The target is a DUF1653 domain-containing protein from Lachnospiraceae, and the binder is an 88-residue minibinder.

Target sequence: MHMEHHIPQKGECYRHFKGNRYQVLAVASHSETAQQLVVYEGLYGEHPVYARPLEQFMSRVDREKYPDTAQEFRFQLEGEDGDPIGEERSLIMEFLDLDTKEEKVEFLQRERMNMTEDFLSAAAMSLDYVENSEDLDLRYEGLMHYLKTLIRFENRRGR
Starting binder: SEEGKRALVEYALEMIPILSKRLKETDSIDEAMVIRAFLADLLIANLPNKSPPHVIKGVIKLILKVKEKLKQLRKEARAAGIPVGPFN

Backbone model:
Amino acid sequence: MHMEHHIPQKGECYRHFKGNRYQVLAVASHSETAQQLVVYEGLYGEHPVYARPLEQFMSRVDREKYPDTAQEFRFQLEGEDGDPIGEERSLIMEFLDLDTKEEKVEFLQRERMNMTEDFLSAAAMSLDYVENSEDLDLRYEGLMHYLKTLIRFENRRGR
Amino acid sequence: SEEGKRALVEYALEMIPILSKRLKETDSIDEAMVIRAFLADLLIANLPNKSPPHVIKGVIKLILKVKEKLKQLRKEARAAGIPVGPFN
């Protein structure tokens, strides 16, 4: 798999949802089954070493068994200062999930400070809008104008 | 690298028809959510890669189809009294 779907890598630190921290030592293939295994050590006590199937390592917390857990994944990737990594909002996925053009206008207004080149390109493509500027502010305003024009056109037709 | 950039494009092109077929055949909300997550990752990887527009549009259009499929599957689950939402 070539995409940026975060696979555990040697040296990364994770917090287990029960609180302990671990460091990834390797990702190995089971010699008989070819199953991918994450090999990791506890950053506590005598640094015990464990192995767990990749899919299980990357799995979510069972909310039926652990309803009070704030952490979504069983192992949460941490940065150098312990901050979560990989839980970032996907603005483009939120935009695509909106059902109406009015909701999309409101979204663009609310998220104006978070506009990026990649977001505006994808949003424009999703609406079959051809961009004609390189400036981010002009691209934002162009997309907004396009959406508002579509809304006015649709309202006239729907009378 | 250029090899990595080309590989991302080729992978997206390979996966689009495979995921489209699985989406059409599935009756599982969980599977549709997995397909959605996979497509989101493809989109997020291919945008900074500046992949050809037809690749990016192909991924986006399939994401929109997953959105409609999820609406249908959730509607059917509610009508049958089955819980909806992420399973775990």

Nothing here has been measured at the bench: the structures, the contacts and every effect on binding are computed by models.

### Variant 1: positions 43 and 61

The two mutations are L to R at position 43 and K to R at position 61. Binder L43, in helix 2, packs against target I92; binder K61, in helix 3, only grazes target D128. The pair is predicted to be strongly deleterious, so the best design so far remains the start. The model no longer places the binder reliably, leaving no new contacts to read. A likely reason is the charge that R43 brings to a greasy contact, though K61R changes too.

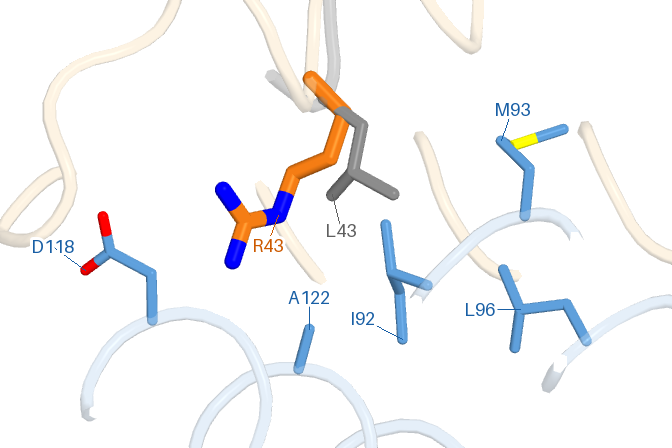
L to R at position 43, the variant laid onto the earlier pose, with the old side chain gray, the new one orange and target residues I92, M93, L96, D118 and A122 blue. The close-ups each come from a single predicted structure, whose polar contacts are dashed; the text goes by what most predictions agree on, which may be fewer bonds.

### Variant 2: position 42

The mutation is L to H at position 42, in helix 2, where L42 has no steady contact with the target. By the score this variant is inferior, and the best design so far is unchanged. H42 makes no steady contact either, but the pose shifts: binder L43 loses target I92, L47 loses D118 and A122, and L64 gains S126. The more polar H may suit the binder's own packing less well, an effect that target contacts cannot show directly.

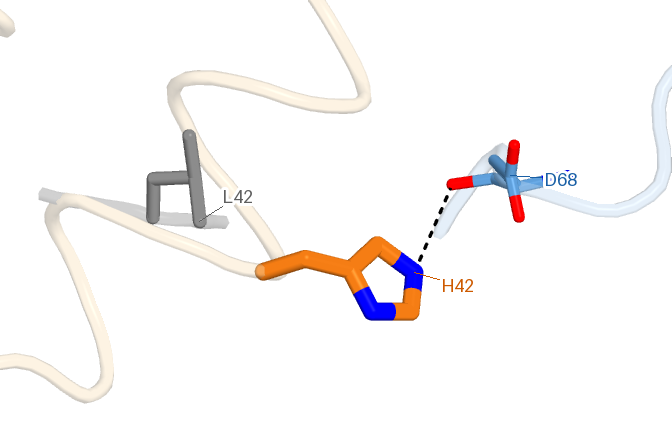
L to H at position 42, with the old binder laid onto the new pose and target D68 drawn.

### Variant 3: position 36

The mutation is R to F at position 36. Binder R36, in helix 2, packs on target M93 and forms a salt bridge with target D97. Predicted binding is weaker with F, and the variant is set aside. F36 still packs on M93, but it has no charge to offer D97, which probably accounts for some of the loss; the pose also shifts.

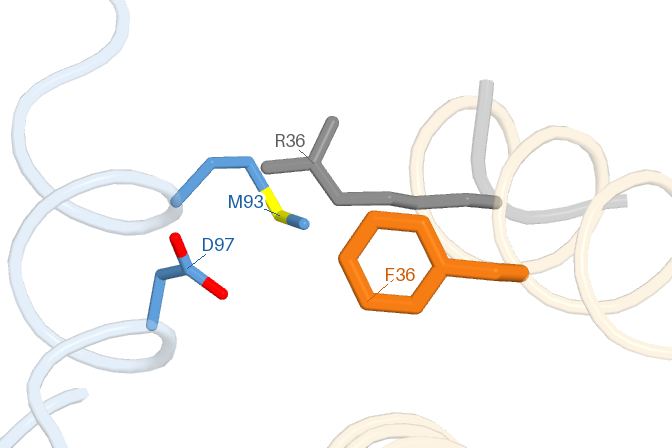
R to F at position 36, with target M93 and D97 drawn.

### Variant 4: position 88

The mutation is N to R at position 88, the last residue of the binder, in a loop. N88 has no steady contact with the target in this pose. The predicted effect is neutral, so the best design so far stays. R88 finds no steady partner either, and although the pose shifts, a residue free of the target on both sides of the change gives little reason for a difference.

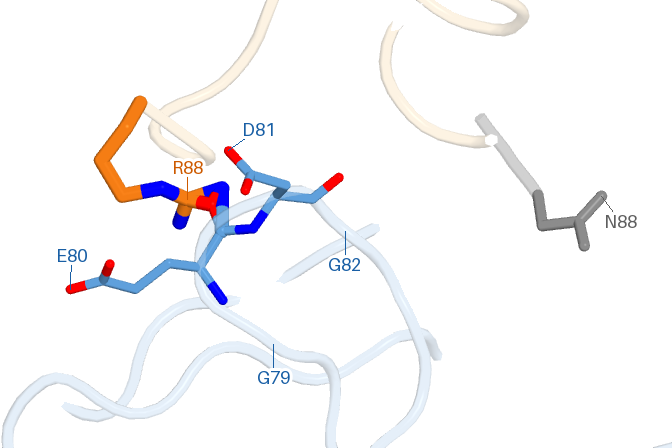
N to R at position 88, with the old binder laid onto the new pose and target G79, E80, D81 and G82 drawn.

### Variant 5: position 43

The mutation is L to E at position 43, this time alone. As before, L43 packs on target I92. The predicted effect is strongly negative, and the start is still the best design so far. Again the binder has no reliable placement. E and R carry opposite charges, yet variants with either one fail badly in prediction, which suggests that a charge of either sign is unwelcome here.

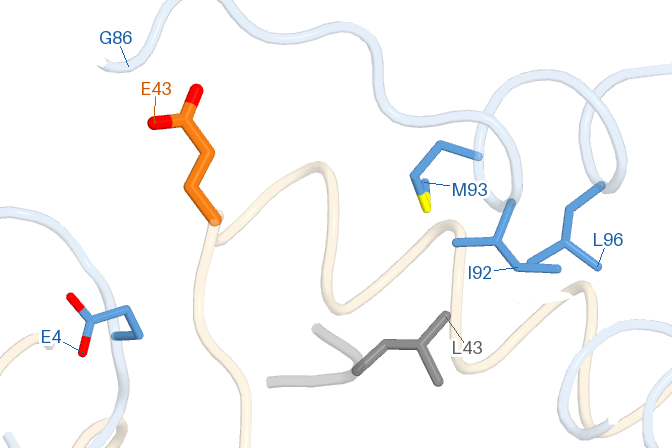
L to E at position 43, the variant laid onto the earlier pose, with target E4, G86, I92, M93 and L96 drawn.

### Variant 6: positions 47 and 60

The mutations are L to Y at position 47 and I to V at position 60. Binder L47, in helix 2, packs on target D118 and A122; binder I60, in helix 3, packs on target L96, A122 and S126. Together they are predicted to be deleterious and are not kept. Y47 now packs on I92 and D118, while V60 keeps L96 and S126, so both lose A122. Binder K50 also loses its salt bridge with E117. The changed sizes may fit poorly around A122, but the pair cannot be separated.

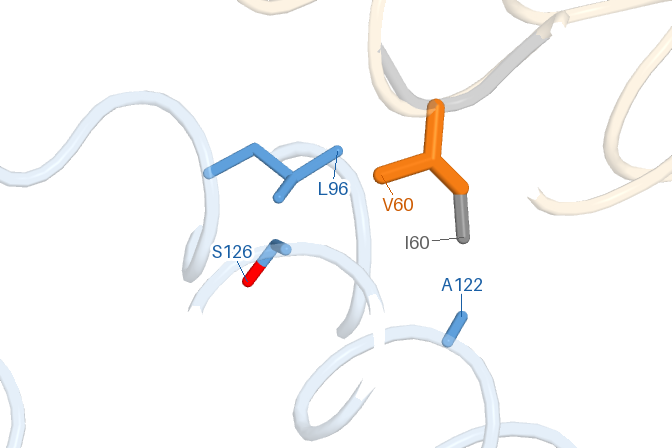
I to V at position 60, with the old binder laid onto the new pose and target L96, A122 and S126 drawn.

### Variant 7: positions 36 and 88

The mutations are R to K at position 36 and N to L at position 88. R36 packs on target M93 and pairs with D97; N88 has no steady contact. By the score the variant is level with the best design so far, which is retained. K36 keeps both contacts, and its side chain adds a hydrogen bond to the backbone of target D81. L88 merely brushes Q23. Keeping the positive charge at 36 is a plausible reason that little changes.

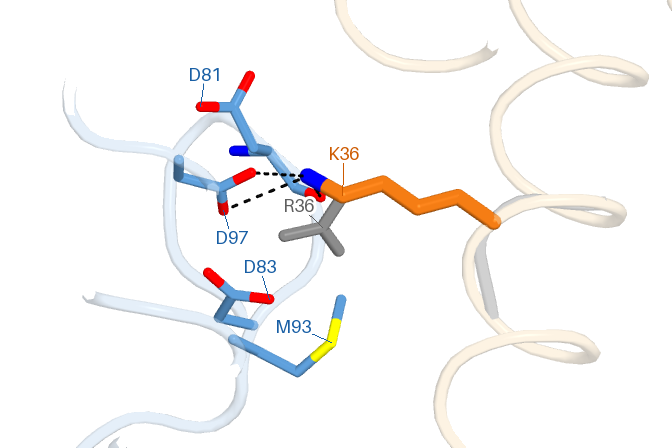
R to K at position 36, with the old binder laid onto the new pose and target D81, D83, M93 and D97 drawn.

### Variant 8: positions 50 and 67

The mutations are K to E at position 50 and K to V at position 67. Binder K50, in a loop, forms salt bridges with target E117 and D118. Binder K67, in helix 3, packs on D97, pairs with D99, and its side chain hydrogen-bonds to the backbone of L96, D97 and L98. Predicted binding is about the same, and the best design so far stands. E50 has no steady contact, V67 keeps only the packing on D97, and binder L64 gains S126. The contacts do not explain why so many lost polar interactions cost so little.

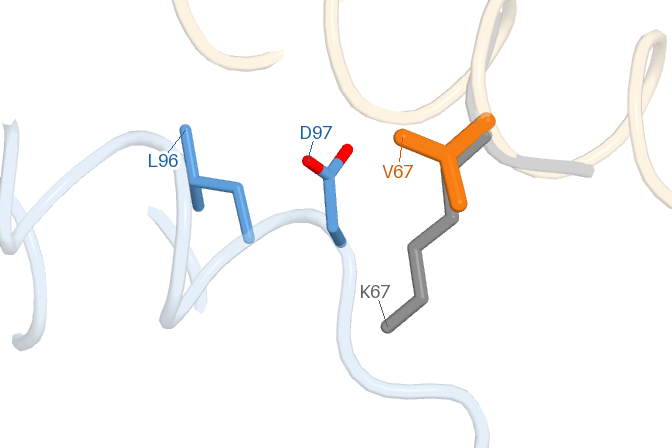
K to V at position 67, with the old binder laid onto the new pose and target L96 and D97 drawn.

### Variant 9: positions 42 and 60

The mutations are L to M at position 42 and I to Y at position 60. L42 has no steady target contact, while I60 packs on target L96, A122 and S126. This variant is far inferior by the score and is dropped. The binder cannot be placed reliably. Y is much bulkier than I and may not fit at position 60, but L42M could also contribute.

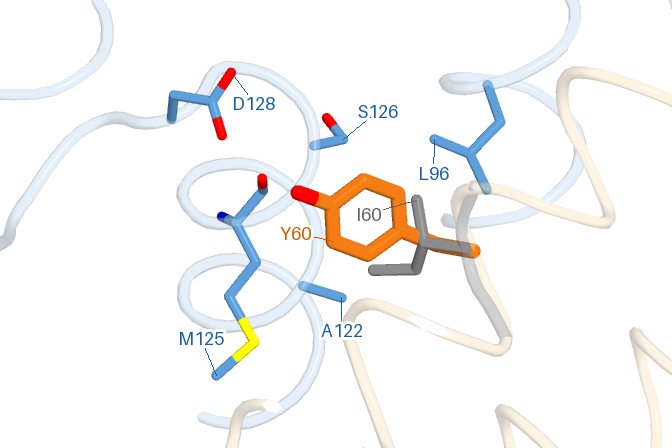
I to Y at position 60, the variant laid onto the earlier pose, with target L96, A122, M125, S126 and D128 drawn.

### Variant 10: positions 17 and 48

The mutations are P to G at position 17, in helix 1, and P to K at position 48, in helix 2. P17 has no steady target contact, and P48 only skims target D118. The pair is predicted to be beneficial and becomes the best design so far. G17 still touches nothing steadily, whereas K48 packs on D118 and forms salt bridges with D118 and E88. The pose shifts: binder R22 pairs with target D68, E31 sits near D68 with like charge, and V34 packs on F17, while L43 loses I92 and L64 loses L96. K48's positive charge suits its acidic neighbors, but the gain belongs to the pair.

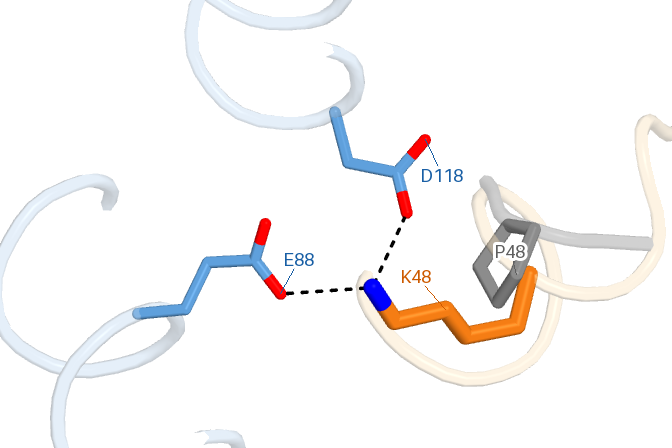
P to K at position 48, with the old binder laid onto the new pose and target E88 and D118 drawn.

### Variant 11: positions 30 and 71

The mutations are D to R at position 30 and K to R at position 71. Binder D30, in helix 2, packs on target K18 and Y66, with a salt bridge to K18 and a hydrogen bond to Y66. Binder K71, in helix 3, pairs with D99. The predicted effect is neutral, so the previous best is kept. R30 sits near K18 with like charge but keeps Y66, and R71 keeps D99. Binder R22 loses D68, V34 loses F17 and Y66, and the backbone of A37 gains a hydrogen bond to R89. The retained contacts may offset the lost ones.

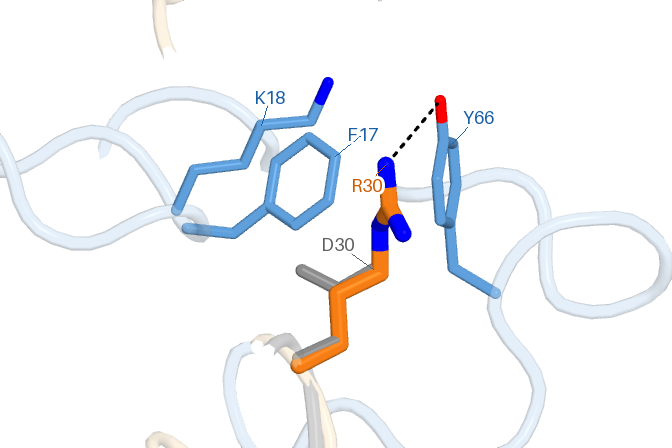
D to R at position 30, with the old binder laid onto the new pose and target F17, K18 and Y66 drawn.

### Variant 12: position 48

The mutation is K to D at position 48. K48 packs on target D118 and forms salt bridges with E88 and D118. Predicted binding is weaker, and K48 stays. D48 lies near D118 with like charge, a likely source of the penalty. The pose shifts too: binder L43 regains I92 and L64 regains L96, but R22 loses its bridge to D68, and D30 loses its packing on K18 and its hydrogen bond to Y66.

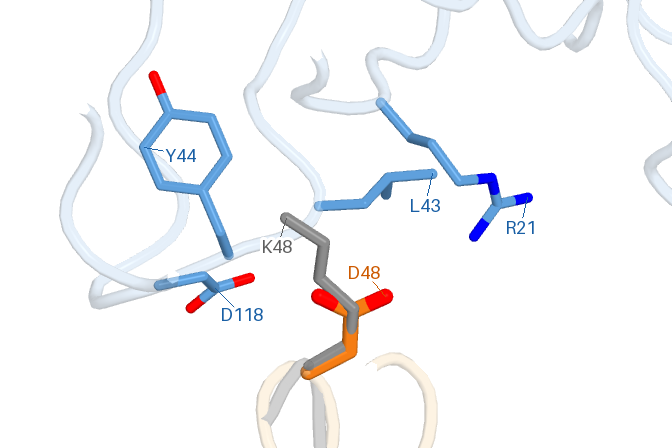
K to D at position 48, with the old binder laid onto the new pose and target R21, L43, Y44 and D118 drawn.

### Variant 13: position 88

The mutation is N to D at position 88. In the current best pose, unlike the starting one, N88 is engaged: it hydrogen-bonds to target Y22 and Y40, packs on Y22, Y40 and Y50, and its backbone hydrogen-bonds to R52. The variant is superior by the score and becomes the best design so far. D88 forms a salt bridge with K18, hydrogen-bonds to H16, N20 and Y22, and packs on H16 and Y22; its backbone hydrogen-bonds to Y40 and R52. The backbone of P86 also gains a hydrogen bond to K18. The new negative charge beside K18 is the likely advantage.

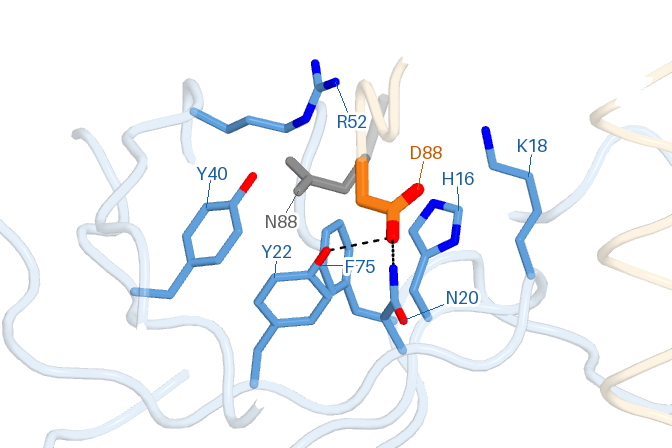
N to D at position 88, with target H16, K18, N20, Y22, Y40, R52 and F75 drawn.

### Variant 14: position 44

The mutation is I to N at position 44, in helix 2, where I44 packs on target R89. It is predicted to be deleterious, and I44 is retained. N44 only touches I92 in passing, and the pose shifts. Binder L43 gains I92 and I60 gains L96, but R22 loses its bridge to D68, D30 its packing on Y66 and V34 its packing on F17. A polar N probably replaces the packing of I poorly.

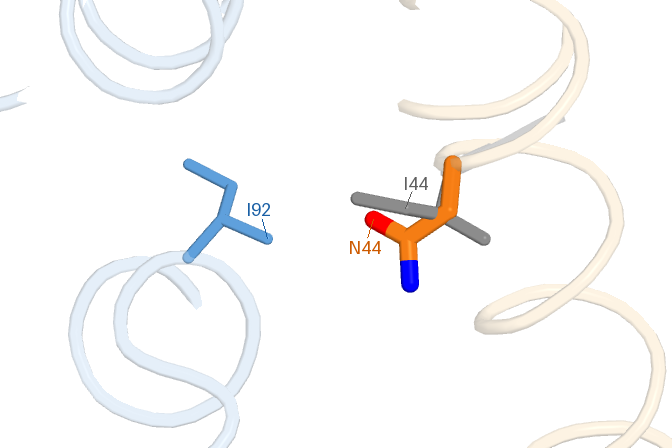
I to N at position 44, with the old binder laid onto the new pose and target I92 drawn.

### Variant 15: position 38

The mutation is F to R at position 38, in helix 2, where F38 scarcely meets target D68. The predicted effect is positive, and this variant becomes the best design so far. The side chain of R38 hydrogen-bonds to the backbone of D68 and packs on A70. Binder I35 also gains packing on D68, and K50 a salt bridge with D118. R probably helps because it is polar and long enough to do both jobs, where F does neither.

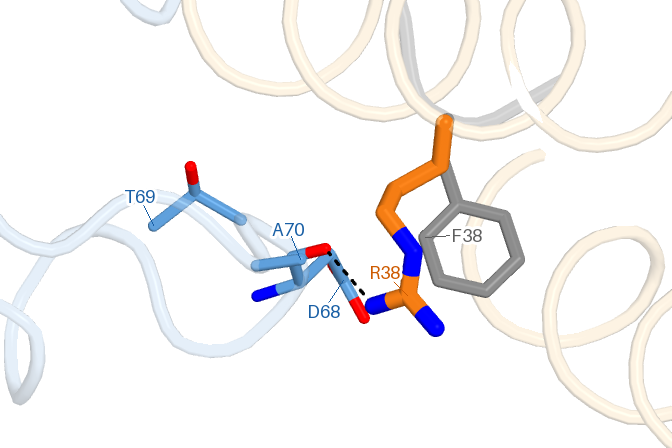
F to R at position 38, with target D68, T69 and A70 drawn.

### Variant 16: position 86

The mutation is P to H at position 86, in the final loop, where the backbone of P86 hydrogen-bonds to target K18. By the score it makes almost no difference, and P86 is kept. H86 touches N20, Y22 and Y44 only lightly; the backbone hydrogen bond disappears, as does the salt bridge between binder D88 and K18. The contacts alone would suggest a loss, so the neutral result is unexplained.

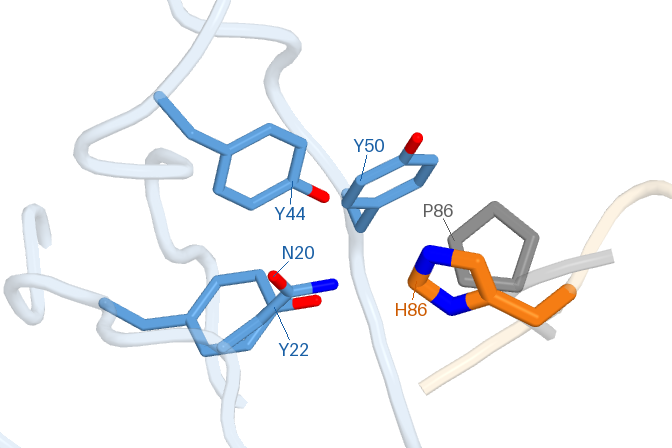
P to H at position 86, with target N20, Y22, Y44 and Y50 drawn.

### Variant 17: position 37

The mutation is A to G at position 37, in helix 2, where the backbone of A37 hydrogen-bonds to target R15. The variant is inferior by the score, and A37 stays. The backbone of G37 hydrogen-bonds to R89 instead. Binder P86 gains packing on Y50, but L19 and R22 lose their packing on D68, and D30 loses Y66. Removing even A's small side chain may disturb how the helix sits.

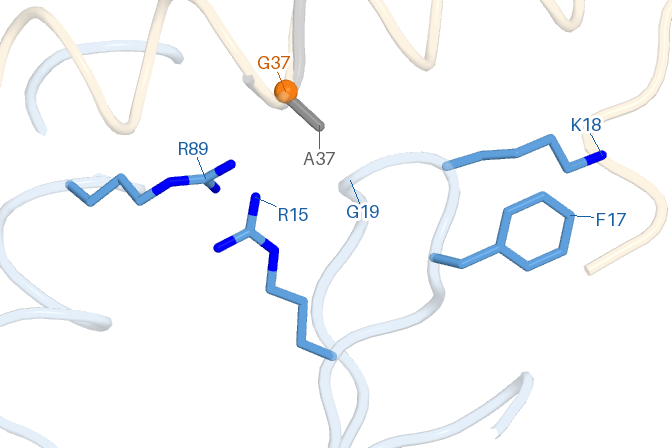
A to G at position 37, with target R15, F17, K18, G19 and R89 drawn.

### The best design and what this target wants

The best design carries four mutations: P to G at 17, P to K at 48, N to D at 88 and F to R at 38. It is predicted to be far superior to the start.

Final binder: SEEGKRALVEYALEMIGILSKRLKETDSIDEAMVIRARLADLLIANLKNKSPPHVIKGVIKLILKVKEKLKQLRKEARAAGIPVGPFD

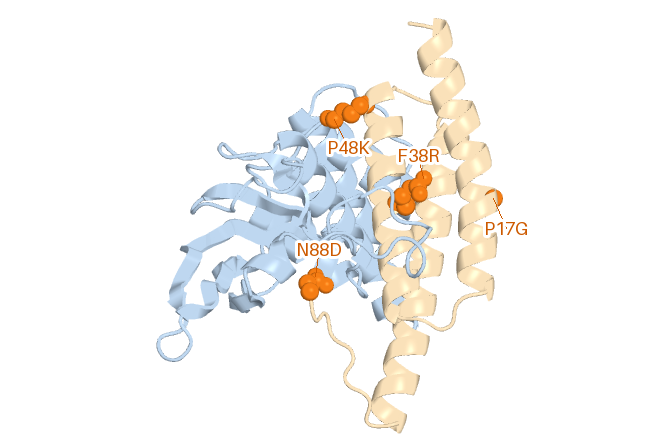
The whole final complex, with the target pale blue, the binder pale orange and the side chains that differ from the start shown as orange spheres.

The predictions favor a binder that matches the target's charges around a greasy center. Helices 2 and 3 supply that center: I44, L47, I60 and I63 pack around target R89, I92, M93, L96, A122 and S126, or close by. Keep 44 hydrophobic, since N is predicted to be worse. Keep L at 47 and I at 60 as the safer choice, although their replacements were only tried in pairs. Avoid charge at 43: E alone is strongly unfavorable in the starting pose, even though L43 no longer needs I92 in the improved one. Keep L at 42, where H is disfavored, and A at 37, where G is.

Around the center, the predictions favor positive side chains facing the target's acidic residues. Position 48 prefers K to D near E88 and D118, while the benefit of K over P is unproven because G17 arrived with it. Position 36 favors R over F beside D97, and K appears tolerated. At 38, a long polar R reaches the D68 backbone and A70 better than F does. At 88, a negative D suits K18 and its polar neighbors, provided the pose brings the loop there.

Not every drawn contact matters equally. Changing K50 and K67 together, or D30 and K71 together, is predicted to be neutral, as is H at 86, so these positions look more forgiving. A salt bridge in a model is a reason to test a residue, not proof that it is needed.